# Antibody Fv replacements against a bacterial RES domain-containing protein

Target sequence: MIKGYRIVKKKHESSAFDGEGSRLYGGRWNSVGTSCVYLASSESLAMLEVLVHLNNVDILDQYTLFEFEFKTSEMVALDNKFLPGNWNDNPSPPETAQIGDEWVESTCSLVLRIPSSVVQREYNYLININHPSFKKAKSKAKKIPFTFDSRLHN

Starting Fv: VH: EVQLVESGGGLVQPGGSLRLSCATSGFDFEDYQMSWVRQPPGKALEWLGFIKDASNGETTEYSASVKGRFSISRDNSQSILYLQMNTLRAEDSATYYCARHGKFTGAAAYWGQGTSVTVSS VL: DIVMTQSPSSLAVSAGEKVTMSCKSSQSLFKSGNGQDYLAWYQQKPGQSPKLLIYWAKYRYSGVPDRFTGSGSGTDFTLTINGVQAEDLAVYYCKQDYDLPTFGGGTKLELK

Predicted starting complex, target first:
């Protein structure tokens, strides 16, 4: 079993896995209109993925950490052969979004593993919420109260 | 609606040259790896070469059967893929297809209808 | 170049029967980086362009009926049609994308 991690503000925990953020606003690995959920491969990477977008005041908020489990057989890894040369640009390029869009449409797996642009030797996961296995996997997810270390506030 | 339309086929003498075009629409052409594939009448499909997308440098690779005689290029501003065929031989007679590779699978899911090339003296 | 060998070269079956066909590669098509075998199956009906059926040995492309099943790994791969229908009359090609792509010689499916 593999574990992925997602940190959300506590006030948003009921919508953490509805895919609406990705559908409404897009992401590095999906275009507007494509529903998926982003996880990190570790709790520390999940923290970093949130911190790069937080303003200092939000560090003091209450958060929920989700631990989401899946089998290796439910994951497909992106072959580096298909990683676009501009994959880690900011703002994110359309080429990486096209990969996630095509993967979501394929329904070939519950999970896609892709590199993190924040820690480029580590990985994040996409979850296809339209995959037949999603509801069962979501029902097993653990939620854990979480707060950032107060020393990050400064 | 992804569309691929090959053109430029016809009758050519051995030793001659011909340039095929693949006009594309319905997708951001510069973001996709493209291939040329041929099929002699009544025979198997044969991959000829590919050209990578712009973010991967548009580098090319060729099958041994055509390397040094055929050249693949792309015009991303016009969304056109080209196949330049030189030093043509009778065995180059075939239907020629262009195809678009998948973004994460590598497999070619979109194909044109083909253009016919006949090399005959 | 990786040589792809398909067998049989042709076969004839009645509608509703189960059909299997073989594709063998001269070397392993398994890529450890993503854990997939880079083998695809294509259907080409008379007078038409090839259509993708299966990628990564076992995954159906969008819109492909579930009577088409890909299996195998490494060097030995099988396409199965469970309950052949009249519209399945075609030549079936395997193709590897592990290295510079190559096709098999094809298997022609005929209906009695």
């Amino acid at each position: 079993m593999i574990k992925g991690y997602r940190i959300v503000k506590k006030k948003h925990e009921s919508s953490a896995f509805d895919g609406e953020g990705s559908r409404l606003y897009g992401g590095r690995w999906n275009s507007v209109g494509t529903s998926c959920v982003y996880l990190a491969s570790s709790e520390s990477l999940a923290m970093l993925e949130v911190l790069v977008h937080l303003n200092n005041v939000d560090i003091l908020d209450q958060y929920t950490l989700f631990e989401f489990e899946f089998k290796t057989s439910e994951m497909v890894a992106l072959d580096n052969k298909f990683l676009p040369g501009n994959w880690n640009d900011n703002p994110s390029p359309p080429e990486t979004a096209q990969i996630g869009d095509e993967w979501v449409e394929s329904t070939c797996s519950l999970v896609l593993r892709i590199p993190s642009s924040v820690v480029q030797r580590e990985y994040n996961y996409l979850i296809n919420i339209n995959h037949p296995s999603f509801k069962k996997a979501k029902s097993k997810a653990k939620k854990i109260p979480f707060t950032f270390d107060s020393r990050l506030h400064n | 609606e992804v569309q691929l339309v090959e053109s430029g086929g016809g009758l050519v003498q051995p030793g001659g040259s011909l340039r095929l075009s693949c006009a594309t629409s319905g997708f951001d052409f510069e973001d996709y790896q493209m291939s040329w594939v041929r099929q002699p009448p009544g025979k198997a499909l044969e991959w000829l070469g590919f050209i990578k997308d712009a973010s991967n440098g548009e580098t090319t690779e060729y099958s041994a059967s055509v390397k040094g005689r055929f050249s693949i290029s792309r015009d991303n501003s016009q969304s056109i893929l080209y196949l330049q065929m030189n030093t043509l031989r009778a065995e180059d007679s075939a239907t020629y297809y262009c195809a678009r590779h998948g973004k994460f699978t590598g497999a070619a899911a979109y194909w044109g209808q083909g253009t016919s090339v006949t090399v005959s003296s | 170049d990786i040589v792809m060998t398909q067998s049989p070269s042709s076969l004839a079956v009645s509608a509703g029967e189960k059909v299997t066909m073989s594709c063998k590669s001269s070397q392993s098509l398994f890529k450890s980086g993503n854990g997939q075998d880079y083998l695809a199956w294509y259907q080409q009906k008379p007078g038409q362009s090839p259509k993708l059926l299966i990628y990564w040995a076992k995954y159906r492309y969008s819109g492909v009926p579930d009577r088409f099943t890909g299996s195998g790994s490494g060097t030995d791969f099988t396409l199965t049609i469970n309950g052949v229908q009249a519209e399945d009359l075609a030549v079936y090609y395997c193709k590897q994308d592990y290295d510079l792509p190559t096709f098999g010689g094809g298997t022609k499916l005929e209906l009695k």

The target was a bacterial RES domain-containing protein, and the site ran from Val76 to Cys108. It comprised a strand (Val76, Ala77), a mostly looped stretch including Asp79, Lys81 and Phe82, and a helical surface bearing Glu95, Gln98, Ile99, Glu102 and Trp103.

All structures and changes in binding described here were computed, not measured. Numbering is sequential along each chain. Antibody residues are labelled heavy or light, and unlabelled residues are the target's. Each mutant was built on and compared with the reference, the best design up to that point.

## Light Lys31Ser

Light Lys31, in CDR-L1, lay near the like-charged Lys81. In the prediction, replacing it with serine seemed to help binding, and this mutant became the reference. The serine hydrogen-bonded to Asp79, and heavy Tyr32 came into contact with Gln98. Relief of charge repulsion was a plausible reason, as was the new hydrogen bond.

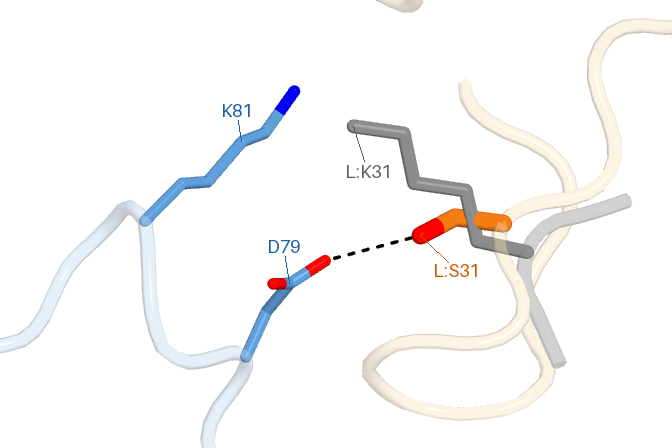
Light Lys31Ser with Asp79 and Lys81, showing the old side chain in gray, the new one in orange and target residues in blue. These views use one predicted model apiece and draw its polar contacts as dashes; the text follows the consensus of the predictions, so the two can differ.

## Heavy Thr105Asn

Heavy Thr105, in CDR-H3, only grazed Phe82 and Glu102. The change to asparagine was predicted to be roughly neutral for binding and was not kept. The asparagine brushed Phe82 alone, while heavy Arg100 formed a salt bridge with Glu102 and heavy Phe104 reached Ser106. These added contacts brought no evident benefit.

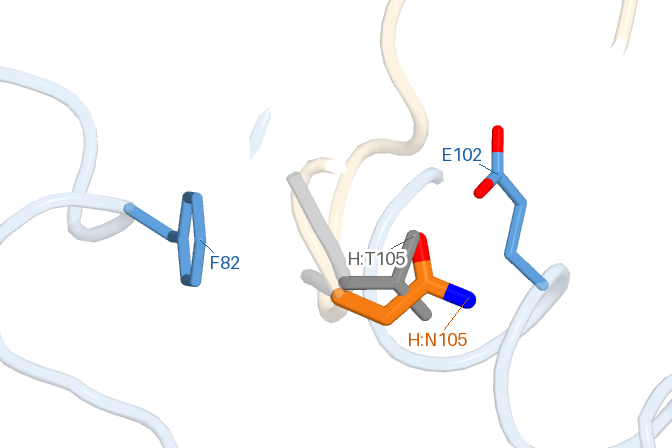
Heavy Thr105Asn with target Phe82 and Glu102.

## Light Ser31Gly

Light Ser31 hydrogen-bonded to Asp79 in the reference. The glycine mutant was expected to bind about as well, and serine stayed. Glycine made no lasting contact with the target. That hydrogen bond therefore looked dispensable, suggesting that the earlier gain came mainly from removing the lysine.

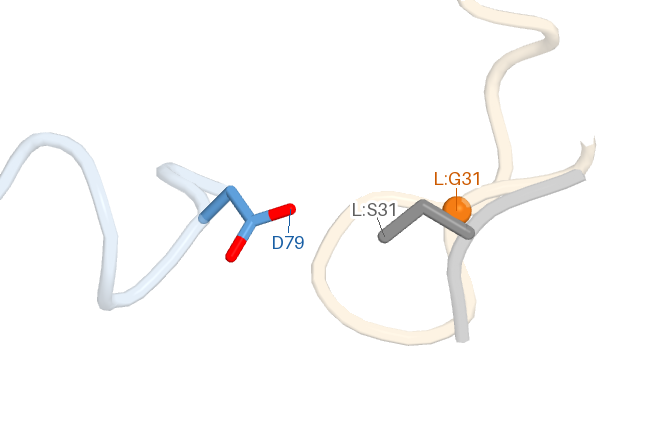
Light Ser31Gly with target Asp79.

## Heavy Gly106Val

Heavy Gly106, in CDR-H3, made marginal contact with Phe82. Against the reference, valine was predicted to give a poorer binder and was dropped.

The valine rested against Phe82, but its neighbours' contacts shifted. Heavy Lys103 gained Glu95 while losing its hydrogen bond to Gln98 and its packing against Glu102. Heavy Phe104 gained Val76 and Ile99, and light Tyr38 lost Lys81. A branched side chain probably demanded more room than the loop had.

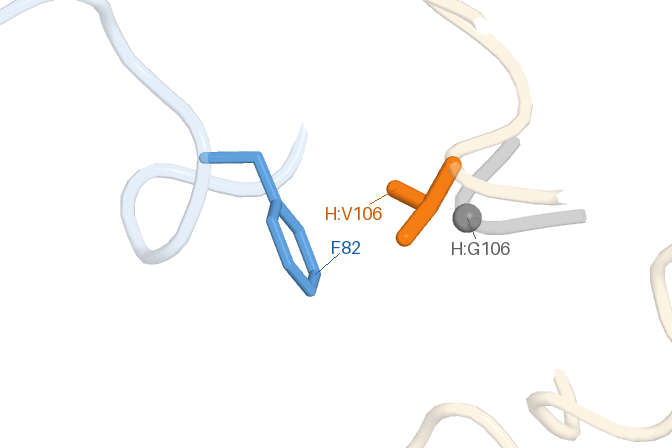
Heavy Gly106Val with target Phe82.

## Heavy Phe104Asn and light Tyr59Gly

Heavy Phe104, in CDR-H3, lay against Glu102, Trp103 and Cys108, and light Tyr59, in CDR-L2, also touched Cys108. With these replaced by asparagine and glycine respectively, the modelled interaction was strongly disfavoured, and neither replacement was kept.

The asparagine hydrogen-bonded to the Ile99 backbone and, through its own backbone, to Glu102. The glycine had no stable contact, although light Tyr55 now met Cys108. Polar bonds apparently could not make up for the lost aromatic packing, but the cost could not be divided between the two replacements.

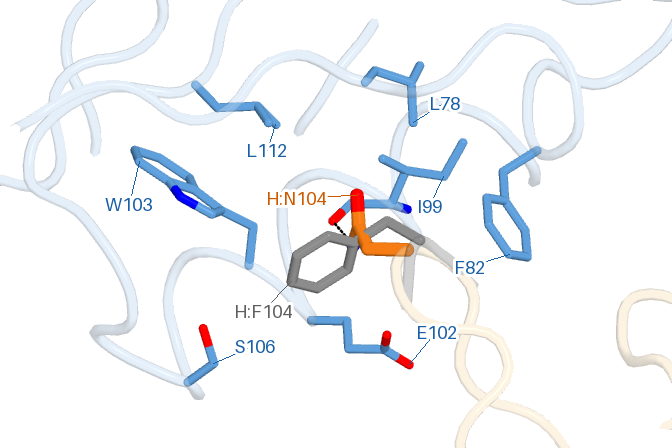
Heavy Phe104Asn with nearby target residues, including Ile99, Glu102 and Trp103.

## Light Asn34Gln

Light Asn34, in CDR-L1, nestled against Ala77 and Asp79. Lengthening it to glutamine appeared to hurt predicted binding badly, so asparagine stayed. The glutamine still touched Asp79 and hydrogen-bonded to the Ala77 backbone, while heavy Tyr32 lost Gln98. The contacts did not readily explain so large a drop, though the extra methylene may have spoiled a close fit.

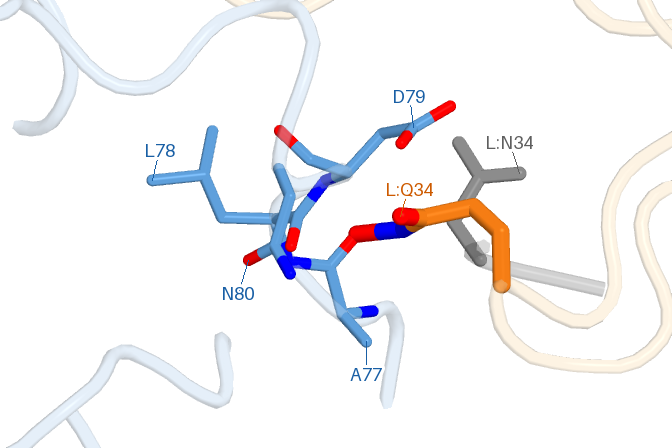
Light Asn34Gln with target Ala77, Leu78, Asp79 and Asn80.

## Heavy Lys103Asp

Heavy Lys103, in CDR-H3, hydrogen-bonded to Gln98, lay along Gln98, Ile99 and Glu102, and bonded to Glu102 through its backbone. The change to aspartate was computed to weaken binding greatly and was discarded.

Of those contacts only the backbone bond survived, and the new carboxylate sat near the like-charged Glu102. Heavy Phe104 picked up Val76 and Leu112. A short, negative side chain probably lacked both the reach and the charge to suit this acidic helix.

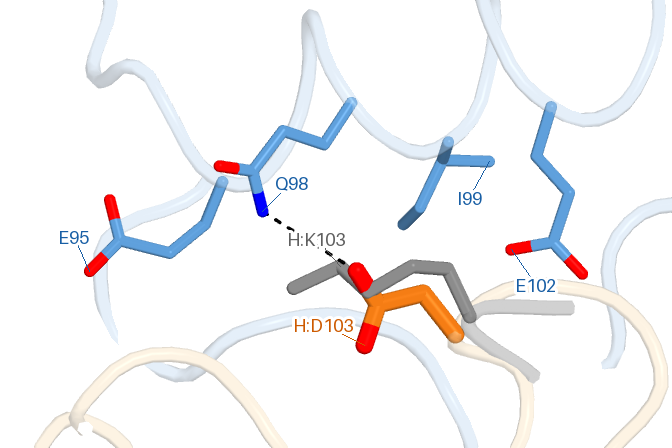
Heavy Lys103Asp with target Glu95, Gln98, Ile99 and Glu102.

## Heavy Asn56Thr

Heavy Asn56, in CDR-H2, skimmed Leu83, Pro84 and Gly85. The threonine mutant was predicted to bind about the same, and the reference stood. Threonine kept only a faint contact with Gly85, so this edge of the interface seemed to contribute little in that design.

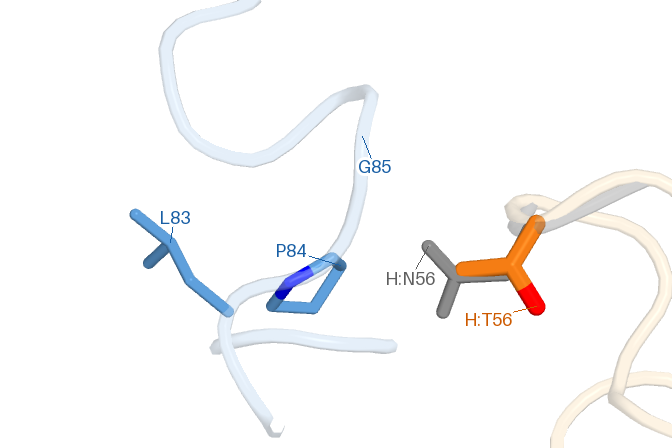
Heavy Asn56Thr with target Leu83, Pro84 and Gly85.

## Heavy Asp53Ser and light Tyr98Leu

Heavy Asp53, in CDR-H2, had no persistent target contact, and light Tyr98, in CDR-L3, just reached Lys81. Serine and leucine at these respective positions were predicted to make a better binder than the reference, and both were carried forward.

The serine likewise stayed clear of the target, and the leucine still only brushed Lys81. Nearby, however, heavy Ser55 gained a hydrogen bond to Glu95. Removing a negative charge may have let CDR-H2 settle against the acidic surface, but neither replacement was tested alone.

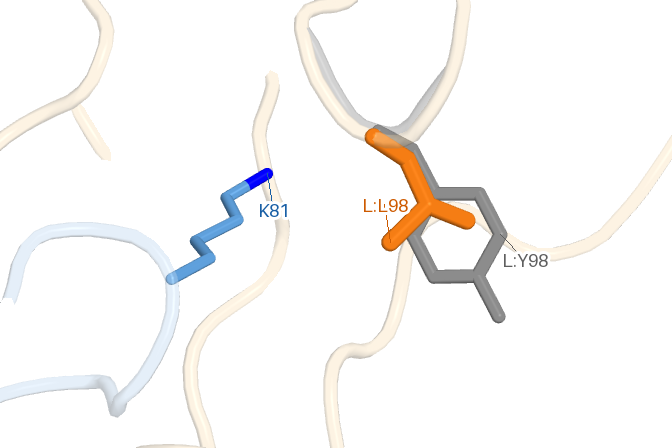
Light Tyr98Leu with target Lys81.

## Heavy Asp31Tyr

Heavy Asp31, in CDR-H1, touched Glu95 and Gln98 and hydrogen-bonded to the latter, but shared the negative charge of Glu95. With tyrosine there, the modelled interaction was essentially unaffected, and aspartate was retained. The ring lay against Pro94, Glu95 and Gln98. Wider packing and the removal of repulsion may have offset the lost hydrogen bond.

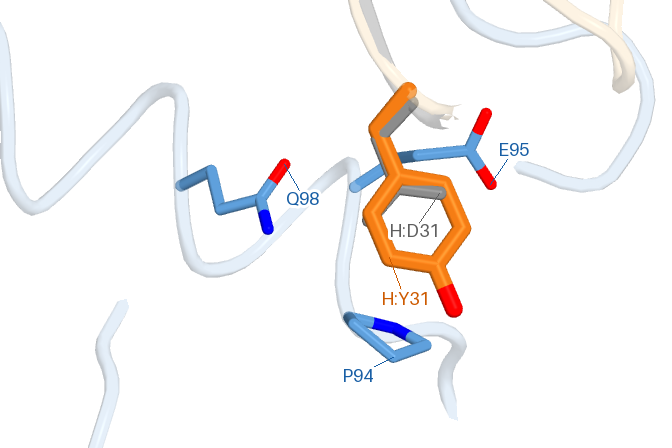
Heavy Asp31Tyr with target Pro94, Glu95 and Gln98.

## Heavy Gly106Ile

Heavy Gly106 still only grazed Phe82 in the updated reference. Isoleucine seemed to hurt binding in the prediction and was not adopted.

Like valine, it pressed against Phe82, with heavy Lys103 gaining Glu95 and heavy Phe104 gaining Val76 and Ile99. Light Tyr38 again lost Lys81, and the light Asp97 backbone lost its hydrogen bond to that residue. The recurring pattern suggested that branched bulk here disturbed how both chains sat on the target.

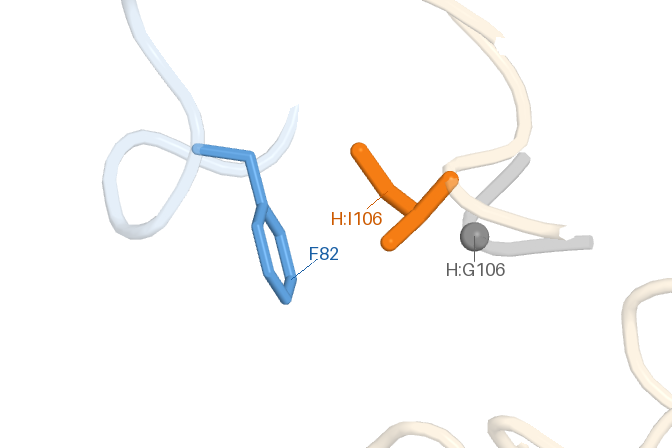
Heavy Gly106Ile with target Phe82.

## Light Asn34Lys

Light Asn34 remained against Ala77 and Asp79. The change to lysine was predicted to be very damaging to binding and was rejected.

The lysine touched Asp79, but lost Ala77 and came near the like-charged Arg113. In CDR-H3, heavy Lys103 lost its Gln98 hydrogen bond and met Glu95, while heavy Phe104 exchanged Glu102 for Val76 and Ile99. Repulsion may have contributed, but since neutral glutamine also fared badly, excess length was the likelier shared cause.

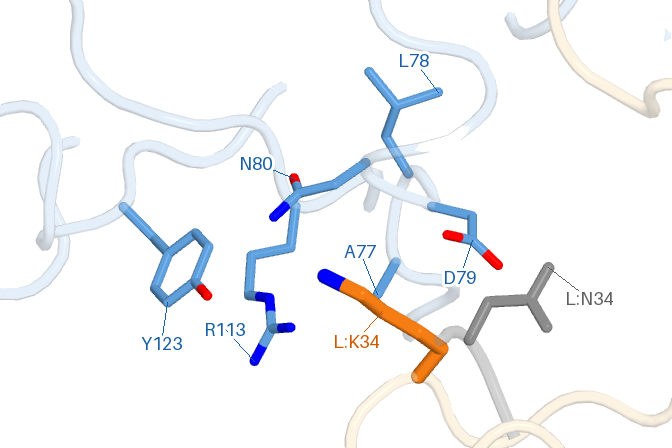
Light Asn34Lys with nearby target residues, including Ala77, Asp79 and Arg113.

## Heavy Asp28Thr

Heavy Asp28, in CDR-H1, had only glancing contact with Gln98. The threonine mutant was expected to bind much as the reference did and was not kept. Its contact with Gln98 was equally faint, suggesting that charge mattered little at this peripheral position.

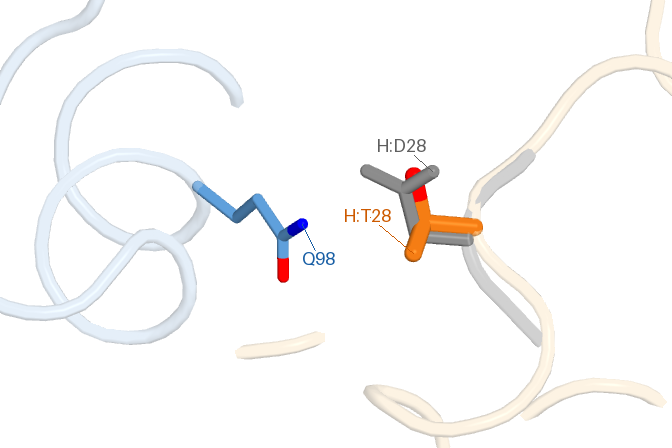
Heavy Asp28Thr with target Gln98.

## Heavy Thr105Asn and light Gly33Asn

Heavy Thr105 grazed Phe82 and Glu102, and light Gly33, in CDR-L1, skirted Ala77, Leu78 and Asp79. Asparagine at both positions left predicted binding about level with the reference, which stayed in place.

Heavy Asn105 brushed Phe82, and the contacts of heavy Arg100 with Glu102 and heavy Phe104 with Ser106 reappeared. Light Asn33 settled against Asp79, while light Ser31 lost its hydrogen bond there, possibly an even trade.

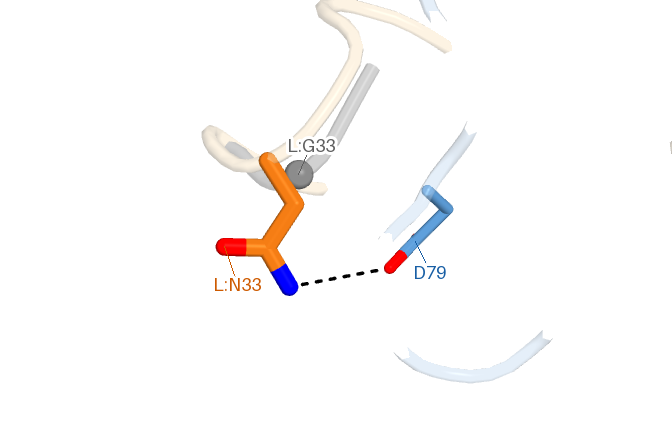
Light Gly33Asn with target Asp79.

## The resulting design

The best design carried light Lys31Ser, heavy Asp53Ser and light Tyr98Leu. It was predicted to bind better than the starting Fv, and its interface was modelled with confidence.

Final Fv: VH: EVQLVESGGGLVQPGGSLRLSCATSGFDFEDYQMSWVRQPPGKALEWLGFIKSASNGETTEYSASVKGRFSISRDNSQSILYLQMNTLRAEDSATYYCARHGKFTGAAAYWGQGTSVTVSS VL: DIVMTQSPSSLAVSAGEKVTMSCKSSQSLFSSGNGQDYLAWYQQKPGQSPKLLIYWAKYRYSGVPDRFTGSGSGTDFTLTINGVQAEDLAVYYCKQDLDLPTFGGGTKLELK

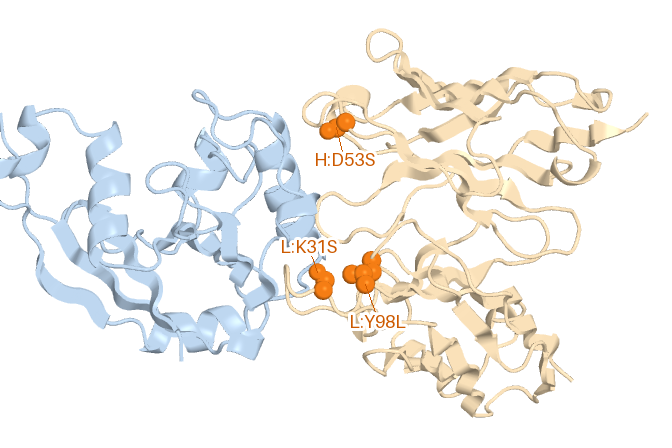
The whole final complex, with the target in pale blue, the binder in pale orange and side chains that differ from the start as orange spheres.

## What the predictions favoured

CDR-H3 appeared to carry much of the interface. The predictions favoured a long, positive side chain at heavy 103, lying along Gln98, Ile99 and Glu102, and a glycine at heavy 106 beside Phe82. They also favoured keeping the aromatics heavy Phe104 and light Tyr59 around Trp103 and Cys108, although these were only tested together.

In CDR-L1, they favoured a compact asparagine at light 34, against Ala77 and Asp79, and a small, uncharged residue at light 31, near Lys81. Heavy Ser53 and light Leu98 were favoured as a pair. Light Tyr38, Trp56 and Asp97 also contacted the target but were never varied, while heavy positions 28, 31, 56 and 105 tolerated the replacements tried.

The predictions argued against lysine at light 31, aspartate at heavy 103, longer side chains at light 34, branched bulk at heavy 106 and removing both aromatics near Cys108. A new contact counted for little when it came at the expense of the existing fit.